Side-chain replacements in a nanobody directed at L-rhamnose mutarotase

The target is a bacterial L-rhamnose mutarotase, an enzyme that interconverts the anomers of L-rhamnose. The site is a mostly helical surface where charged and nonpolar side chains mix. All structures and binding outcomes here are computed, and none comes from an assay.

Target sequence: MQRYGMTLMLKDDDEIVERYKEYHRKAWPEVVSRLRENGIMEMRIYLLGRRMFMYMEAVDGFSPERDFPKLAQDSRYREWDELMRTHQERAPEAKPEDWWAPMEEVFDLSSQ

Starting nanobody: EVQLVESGGGLVQAGGSLRLSCVASGINVNLHIMAWYRQPPGNERDWVATIDDMGPLYADSVKGRFTVSRDNAKNTLYLQMNSLEPEDTATYYCWDMKNKIWGQGTLVTVSS

Co-folded model of the target and the binder:
Amino acid sequence: MQRYGMTLMLKDDDEIVERYKEYHRKAWPEVVSRLRENGIMEMRIYLLGRRMFMYMEAVDGFSPERDFPKLAQDSRYREWDELMRTHQERAPEAKPEDWWAPMEEVFDLSSQ
Amino acid sequence: EVQLVESGGGLVQAGGSLRLSCVASGINVNLHIMAWYRQPPGNERDWVATIDDMGPLYADSVKGRFTVSRDNAKNTLYLQMNSLEPEDTATYYCWDMKNKIWGQGTLVTVSS
């Protein structure tokens, strides 16, 4: 089990924040399917104001550098990603082509 | 083959109005997520507005002044621009989010 945390901000606009939540109540089935097919087992996105945190669990052997680009091969996933970007601010810590910034895991209770 | 052709740009006084058109071929504008972007002189392209099944969404800088709409019979995306300001001076581009296709752009110049 591979675990990841990622972060970015939504744009500072109440309508944008509410619209973003609405899209995720009924995410496109094709996007959900591509995430699962890519070895992502769980994904939760949390929001405080406009601050976002995404927690993700993936299969053993998952590699973000290798496996996230595979999602971009799907046209429906690309369309979803572009739509989400109109609601988001790219994280300043992200690579130029990425929007979410990866976070360091600093505590794992199960390893204690 | 998807093509987008913008028109309606020109020189206008501050406080004035313009309506931009984007005529599409190869897609149905009512079935795609469509957007307007603009590129001010010497700057990068900035998002202006998006329209999809949930309706329009606008950047803060144009909210209340610009209206995006679609005409199914003419397969055309519109941007109605009111209360124009010199800061709105830019080349405006139509964007089909699914196919990642730009139009050629139409120049809007707002004089004081």
């Amino acid at each position: 089990m591979q675990r990841y945390g990622m972060t970015l901000m939504l744009k500072d606009d109440d309508e944008i924040v509410e619209r973003y939540k609405e899209y995720h109540r009924k995410a496109w089935p094709e996007v959900v399917s591509r995430l699962r097919e890519n070895g992502i087992m769980e994904m939760r996105i949390y929001l405080l104001g406009r601050r976002m945190f995404m927690y993700m669990e993936a299969v053993d052997g998952f590699s973000p550098e290798r496996d996230f680009p595979k999602l971009a091969q799907d046209s429906r996933y690309r369309e979803w990603d572009e739509l989400m970007r109109t609601h988001q601010e790219r994280a300043p810590e992200a690579k130029p082509e990425d929007w979410w910034a990866p976070m360091e895991e600093v505590f794992d209770l199960s390893s204690q | 083959e998807v093509q987008l052709v913008e028109s309606g740009g020109g020189l206008v006084q501050a406080g004035g109005s313009l309506r931009l058109s984007c005529v599409a071929s190869g897609i149905n504008v009512n079935l795609h997520i469509m957007a307007w972007y603009r590129q001010p002189p010497g700057n990068e392209r900035d998002w202006v507005a998006t329209i999809d099944d949930m309706g329009p969404l606008y950047a803060d800088s144009v909210k209340g002044r610009f209206t995006v709409s679609r005409d199914n019979a003419k397969n055309t995306l519109y941007l109605q621009m009111n209360s124009l300001e010199p800061e709105d001076t830019a080349t405006y581009y139509c964007w089909d989010m699914k196919n990642k296709i730009w139009g050629q752009g139409t120049l809007v110049t707002v004089s004081s």

Residues are numbered sequentially along each chain, not by an antibody scheme. The nanobody's CDR2 lies against the target's Glu15 to Tyr23 stretch, while CDR1 and CDR3 meet the helix carrying Glu79, Glu82 and Leu83. Each variant is built from the best design so far and compared with it. Replaced residues belong to the binder, and the residues they contact belong to the target.

Leu57→His alters a CDR2 residue that rests against Glu15, Ile16 and His87. It is predicted to weaken binding. No reliable pose emerges, possibly because a polar ring suits Ile16 less well than leucine does.

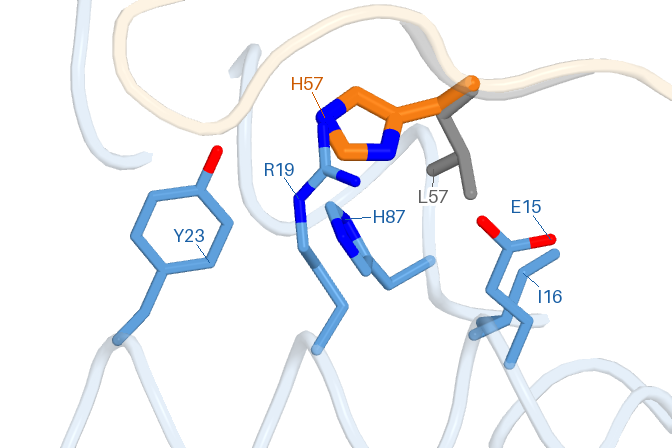
Overlay of Leu57→His near the target's Glu15, Ile16 and His87, with the old side chain gray, the new one orange and target residues blue. Dashes in these pictures mark polar contacts in a single prediction; a bond that most other predictions lack is treated as absent in the text.

Leu57→Lys puts a positive charge among the same neighbors. The modelled bond is weaker than in the starting design. The binder again has no dependable placement, suggesting that nearby Glu15 cannot compensate for a charge in this partly nonpolar pocket.

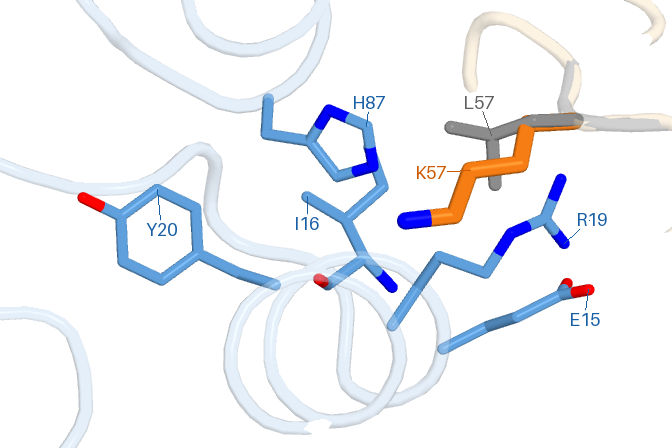
Overlay of Leu57→Lys near the target's Glu15, Ile16 and Arg19.

Ile33→Val shortens a CDR1 side chain touching Trp28, Glu79 and Leu83. There is reason to expect much stronger binding, and this becomes the best design so far. Valine keeps those contacts and adds a backbone hydrogen bond to Glu79. The binder's Trp47, Met97 and Lys98 gain contacts with Ile16, Glu79 and Ser75, respectively, although Arg19 loses its salt bridge to Asp52 and hydrogen bond to Gly55. The smaller residue may let the binder settle closer to the Glu79 helix.

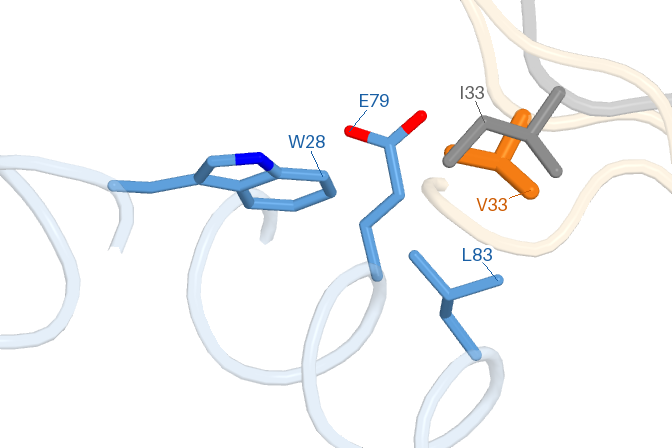
Ile33→Val beside the target's Trp28, Glu79 and Leu83.

Asp52→Phe replaces a CDR2 residue that hydrogen-bonds to Tyr23. Following this change, the binder is predicted to bind far more weakly. Its position is unresolved, plausibly because the bulky ring cannot supply that bond.

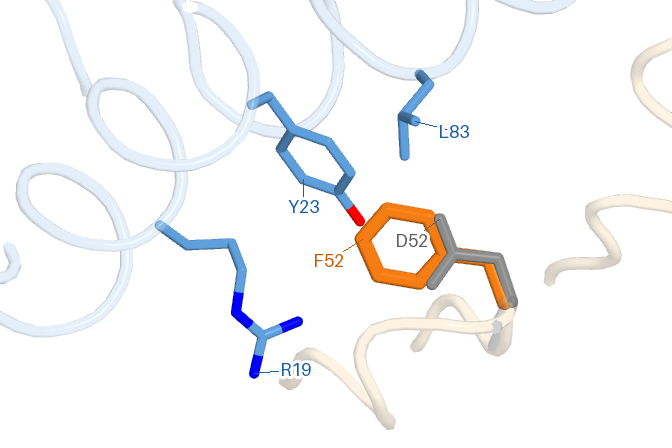
Overlay of Asp52→Phe near the target's Arg19, Tyr23 and Leu83.

Leu31→Gln + Met54→Ile + Lys100→Ala changes one residue in each CDR. Leu31 grazes Glu79, Met54 lies on Arg19, Glu22 and Tyr23, and Lys100 forms a salt bridge with Glu82. Per the model, the combination probably boosts affinity, and all three replacements are carried forward. Gln31 and Ile54 keep their predecessors' contacts, while Ala100 gives up the salt bridge and only brushes Arg78. The contacts do not explain the gain, and no single replacement can be credited.

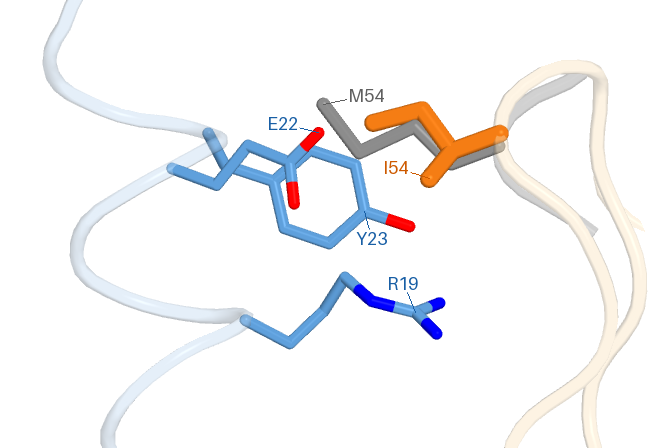
Met54→Ile beside the target's Arg19, Glu22 and Tyr23.

Asp52→Ile + Leu57→Asp + Ala100→Pro alters the Tyr23 hydrogen-bond partner, the leucine beside Ile16 and the alanine near Arg78. It is predicted to weaken binding greatly. The binder adopts another pose, where Asp57 touches Gly61 and pairs with Arg66, Ile52 skims Asn38, and Pro100 has no stable partner. Changing both CDR2 contacts probably undermines the original fit.

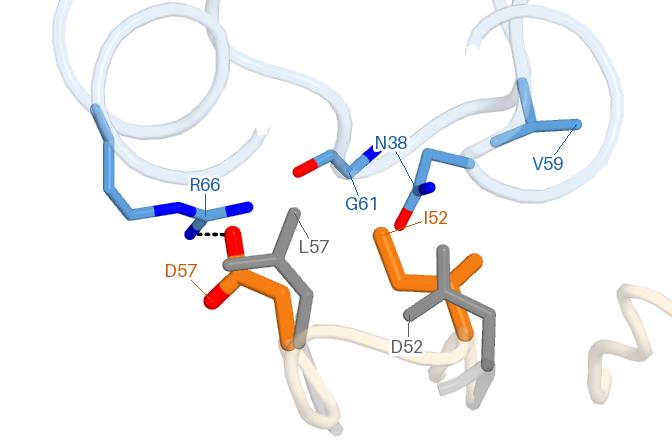
Overlay of Leu57→Asp + Asp52→Ile with the target's Asn38, Gly61 and Arg66.

Asp52→Tyr + Tyr58→Glu + Asn99→Trp replaces the Tyr23 partner and two residues in marginal contact with Asp13 and Arg78, respectively. The computed bond is far weaker than in the best design so far. No credible pose results. An aromatic ring at 52 may be enough to cause this, as with phenylalanine, but the effects are not separated.

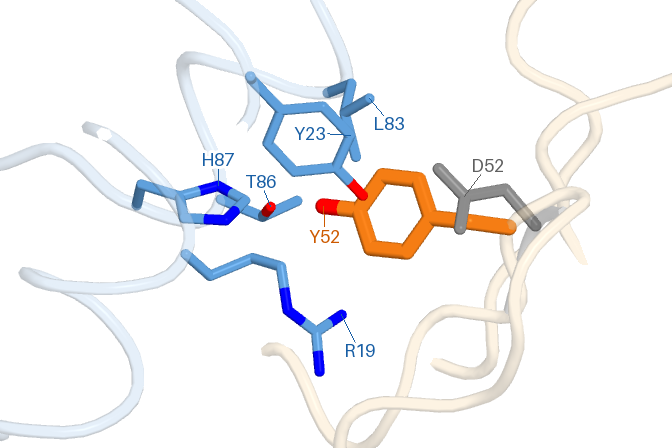
Overlay of Asp52→Tyr near the target's Arg19, Tyr23 and Leu83.

Thr50→Phe enlarges a CDR2 residue that just reaches Leu83 and Thr86. Binding is expected to be neither stronger nor weaker, so Thr50 stays. The ring packs against Leu83, Thr86 and His87, and the binder's Asp52 regains its salt bridge with Arg19. There appears to be room here, but the added contacts bring no clear predicted benefit.

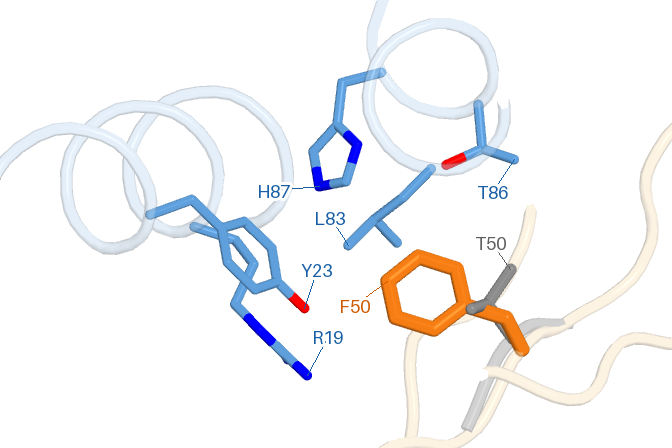
Thr50→Phe beside the target's Leu83, Thr86 and His87.

Lys98→Arg changes a CDR3 residue that touches Ser75 and Glu79 and makes a backbone hydrogen bond to Arg78. The binder is then predicted to bind more strongly, and Arg98 is retained. It keeps these interactions, contacts Arg76 and forms a salt bridge with Glu79. The longer reach of its broad guanidinium group probably permits this pairing, outweighing repulsion from Arg76.

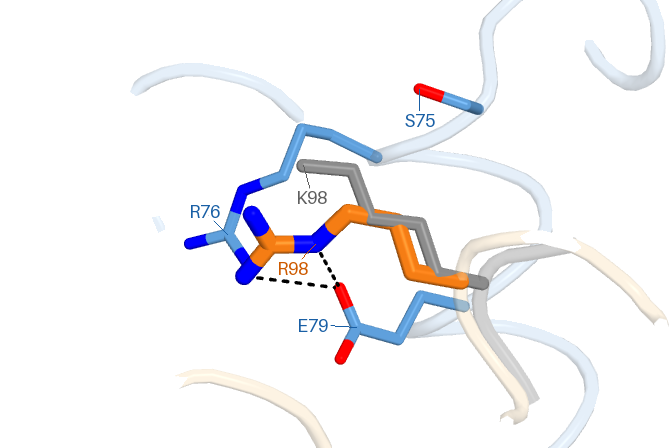
Lys98→Arg beside the target's Ser75, Arg76 and Glu79.

Gly55→Thr + Leu57→Ile + Met97→Ala affects a CDR2 glycine that grazes Arg19, the leucine beside Ile16, and a CDR3 methionine spanning Glu79, Glu82 and Leu83. The model suggests that it lowers affinity. Thr55 gains a backbone hydrogen bond to Arg19 as Pro56 loses one, Ile57 trades Glu15 for Thr86, and Ala97 falls short of Leu83. The binder's Lys63 also loses its salt bridge with Glu15. These losses may outweigh the new packing, though the cause cannot be assigned to one replacement.

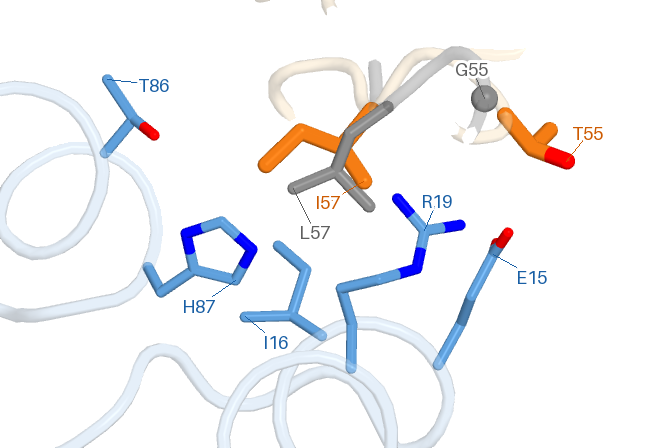
Leu57→Ile + Gly55→Thr near the target's Glu15, Ile16, Arg19, Thr86 and His87.

Gly55→Asp places an acid at the position grazing Arg19. It has essentially no predicted effect on binding and is not kept. Asp55 forms a backbone hydrogen bond to Arg19 but no salt bridge, while Pro56 loses its own bond to that residue, an exchange that may roughly cancel.

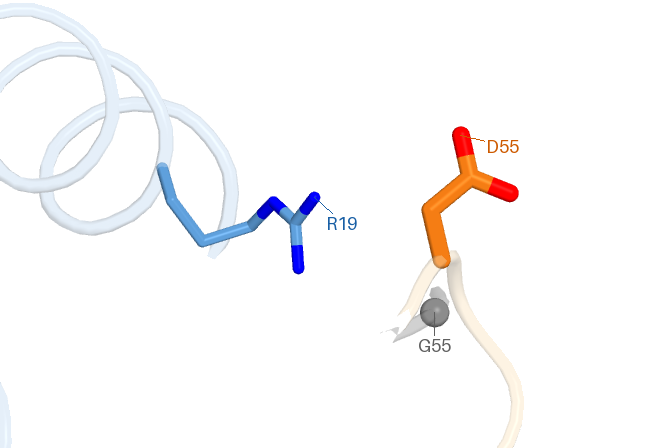
Gly55→Asp beside the target's Arg19.

Met97→Ile substitutes a branched side chain for the one covering Glu79, Glu82 and Leu83. In this variant, the modelled bond is far weaker. Isoleucine keeps both glutamates but, like alanine, misses Leu83. Methionine's length and flexibility probably matter, although one lost contact hardly explains so large a drop.

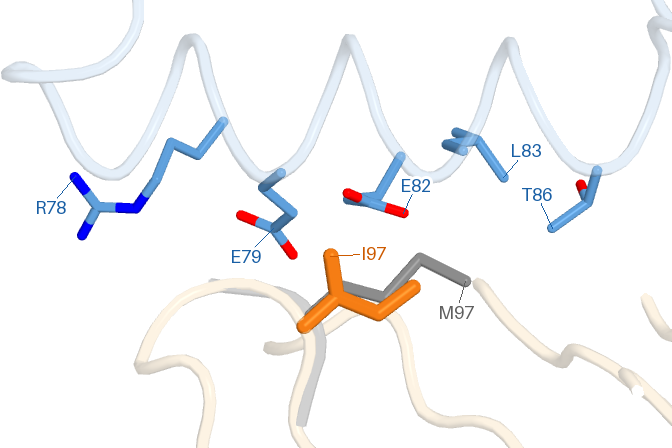
Met97→Ile near the target's Glu79, Glu82 and Leu83.

Ile54→Val + Trp95→His + Arg98→Glu changes the residue lying on Arg19, Glu22 and Tyr23, a CDR3 residue skimming Glu82, and the salt-bridge partner of Glu79. Much weaker binding is expected. The model finds no consistent placement. Charge reversal near Glu79 is a plausible cause, though the other replacements may contribute.

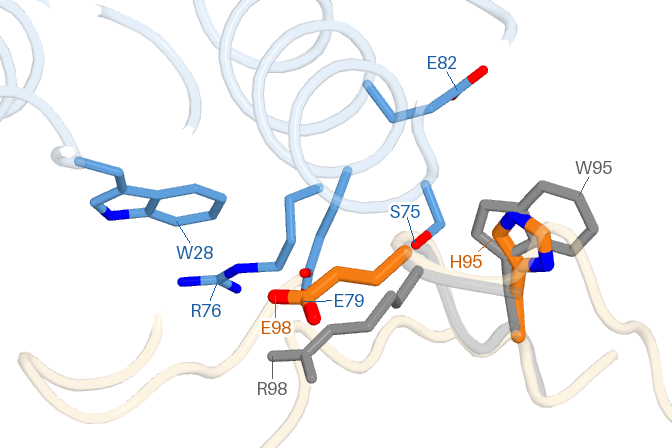
Overlay of Arg98→Glu + Trp95→His near the target's Arg76, Glu79 and Glu82.

Arg98→Glu alone reverses the charge of the residue paired with Glu79. Following it, the binder is predicted to bind far more weakly. Glu98 touches only Arg76, losing Ser75, the hydrogen bond to Arg78 and the salt bridge. This replacement thus suffices for a large loss, and Glu79 appears to set the local charge preference despite the neighboring arginines.

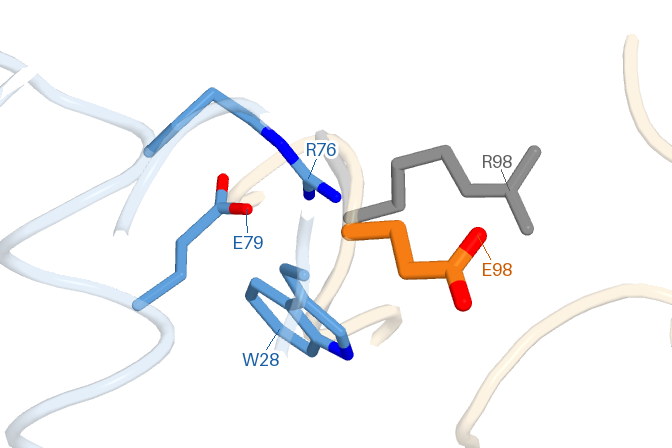
Overlay of Arg98→Glu with the target's Trp28, Arg76 and Glu79.

Asp52→Val puts a small nonpolar residue in place of the Tyr23 hydrogen-bond partner. Per the model, it probably lowers affinity. Valine makes only slight contact with Tyr23, and new contacts to Arg19 and Lys11 elsewhere do not compensate. The milder loss than with phenylalanine suggests that both size and hydrogen bonding matter.

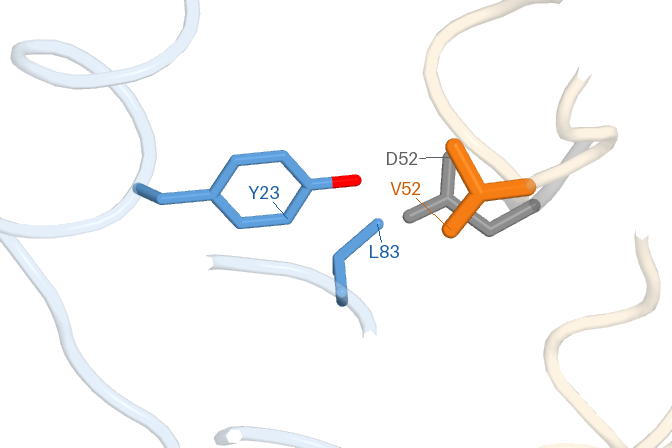
Asp52→Val near the target's Tyr23 and Leu83.

Leu57→Phe introduces an aromatic ring against Glu15, Ile16 and His87. It leaves predicted binding about unchanged, and leucine stays. Phenylalanine loses Glu15 but keeps Ile16 and His87 and adds Arg19, Leu83 and Thr86, while the binder's Ile54 loses Glu22. The pocket seems to accept a larger hydrophobic residue without rewarding it.

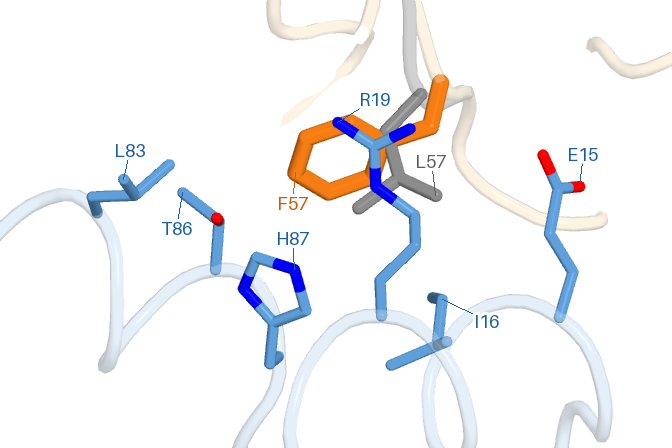
Leu57→Phe among the target's Glu15, Ile16, Arg19, Leu83, Thr86 and His87.

Leu57→Gly removes the side chain between Glu15, Ile16 and His87. The computed bond is weaker than in the best design so far. Glycine only brushes Arg19, and the binder's Ile54 loses its contact with that residue. The unfilled pocket is the likely reason.

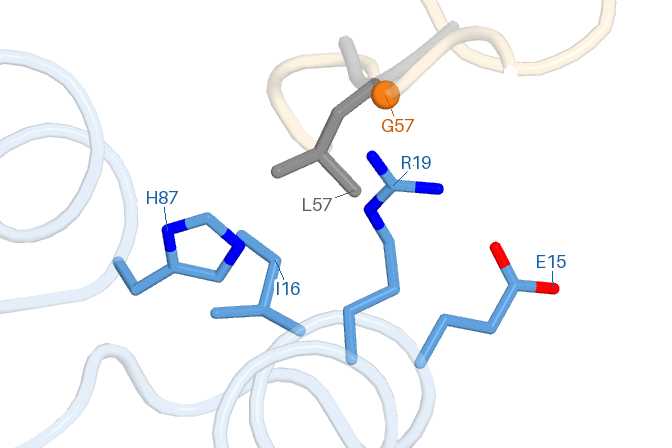
Leu57→Gly near the target's Glu15, Ile16, Arg19 and His87.

The best design overall carries Leu31→Gln + Ile33→Val + Met54→Ile + Lys98→Arg + Lys100→Ala. It has a confidently modelled interface and is predicted to bind far more strongly than the starting nanobody.

Final nanobody: EVQLVESGGGLVQAGGSLRLSCVASGINVNQHVMAWYRQPPGNERDWVATIDDIGPLYADSVKGRFTVSRDNAKNTLYLQMNSLEPEDTATYYCWDMRNAIWGQGTLVTVSS

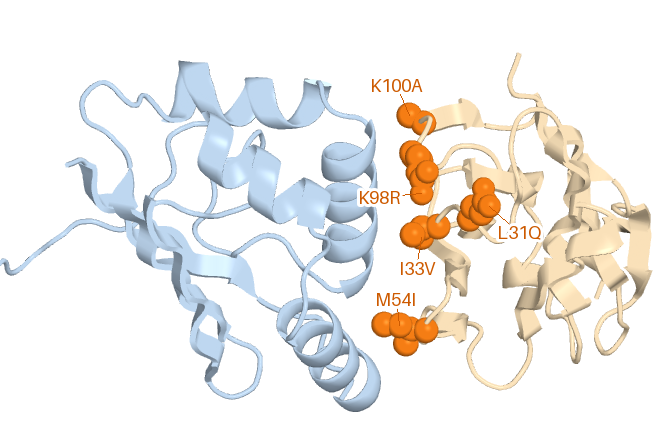
The final complex, with the target pale blue, the binder pale orange and side chains that differ from the start as orange spheres.

Against the target's Glu79 helix, the predictions favor compact valine over isoleucine at binder position 33, a long, flexible methionine at 97 that reaches Leu83, and arginine at 98 to pair with Glu79. In CDR2 they favor aspartate at 52 to hydrogen-bond with Tyr23, and leucine or phenylalanine at 57 against Ile16 and His87. Nonpolar packing from position 54 and a salt bridge from framework Lys63 to Asp13 and Glu15 are present in both the starting and final designs, though neither is tested alone. The predictions disfavor an acid at 98, isoleucine at 97, nonpolar or aromatic residues at 52, and charged, polar or missing side chains at 57. Added bulk at 50 or an acid at 55 is tolerated but brings no predicted gain.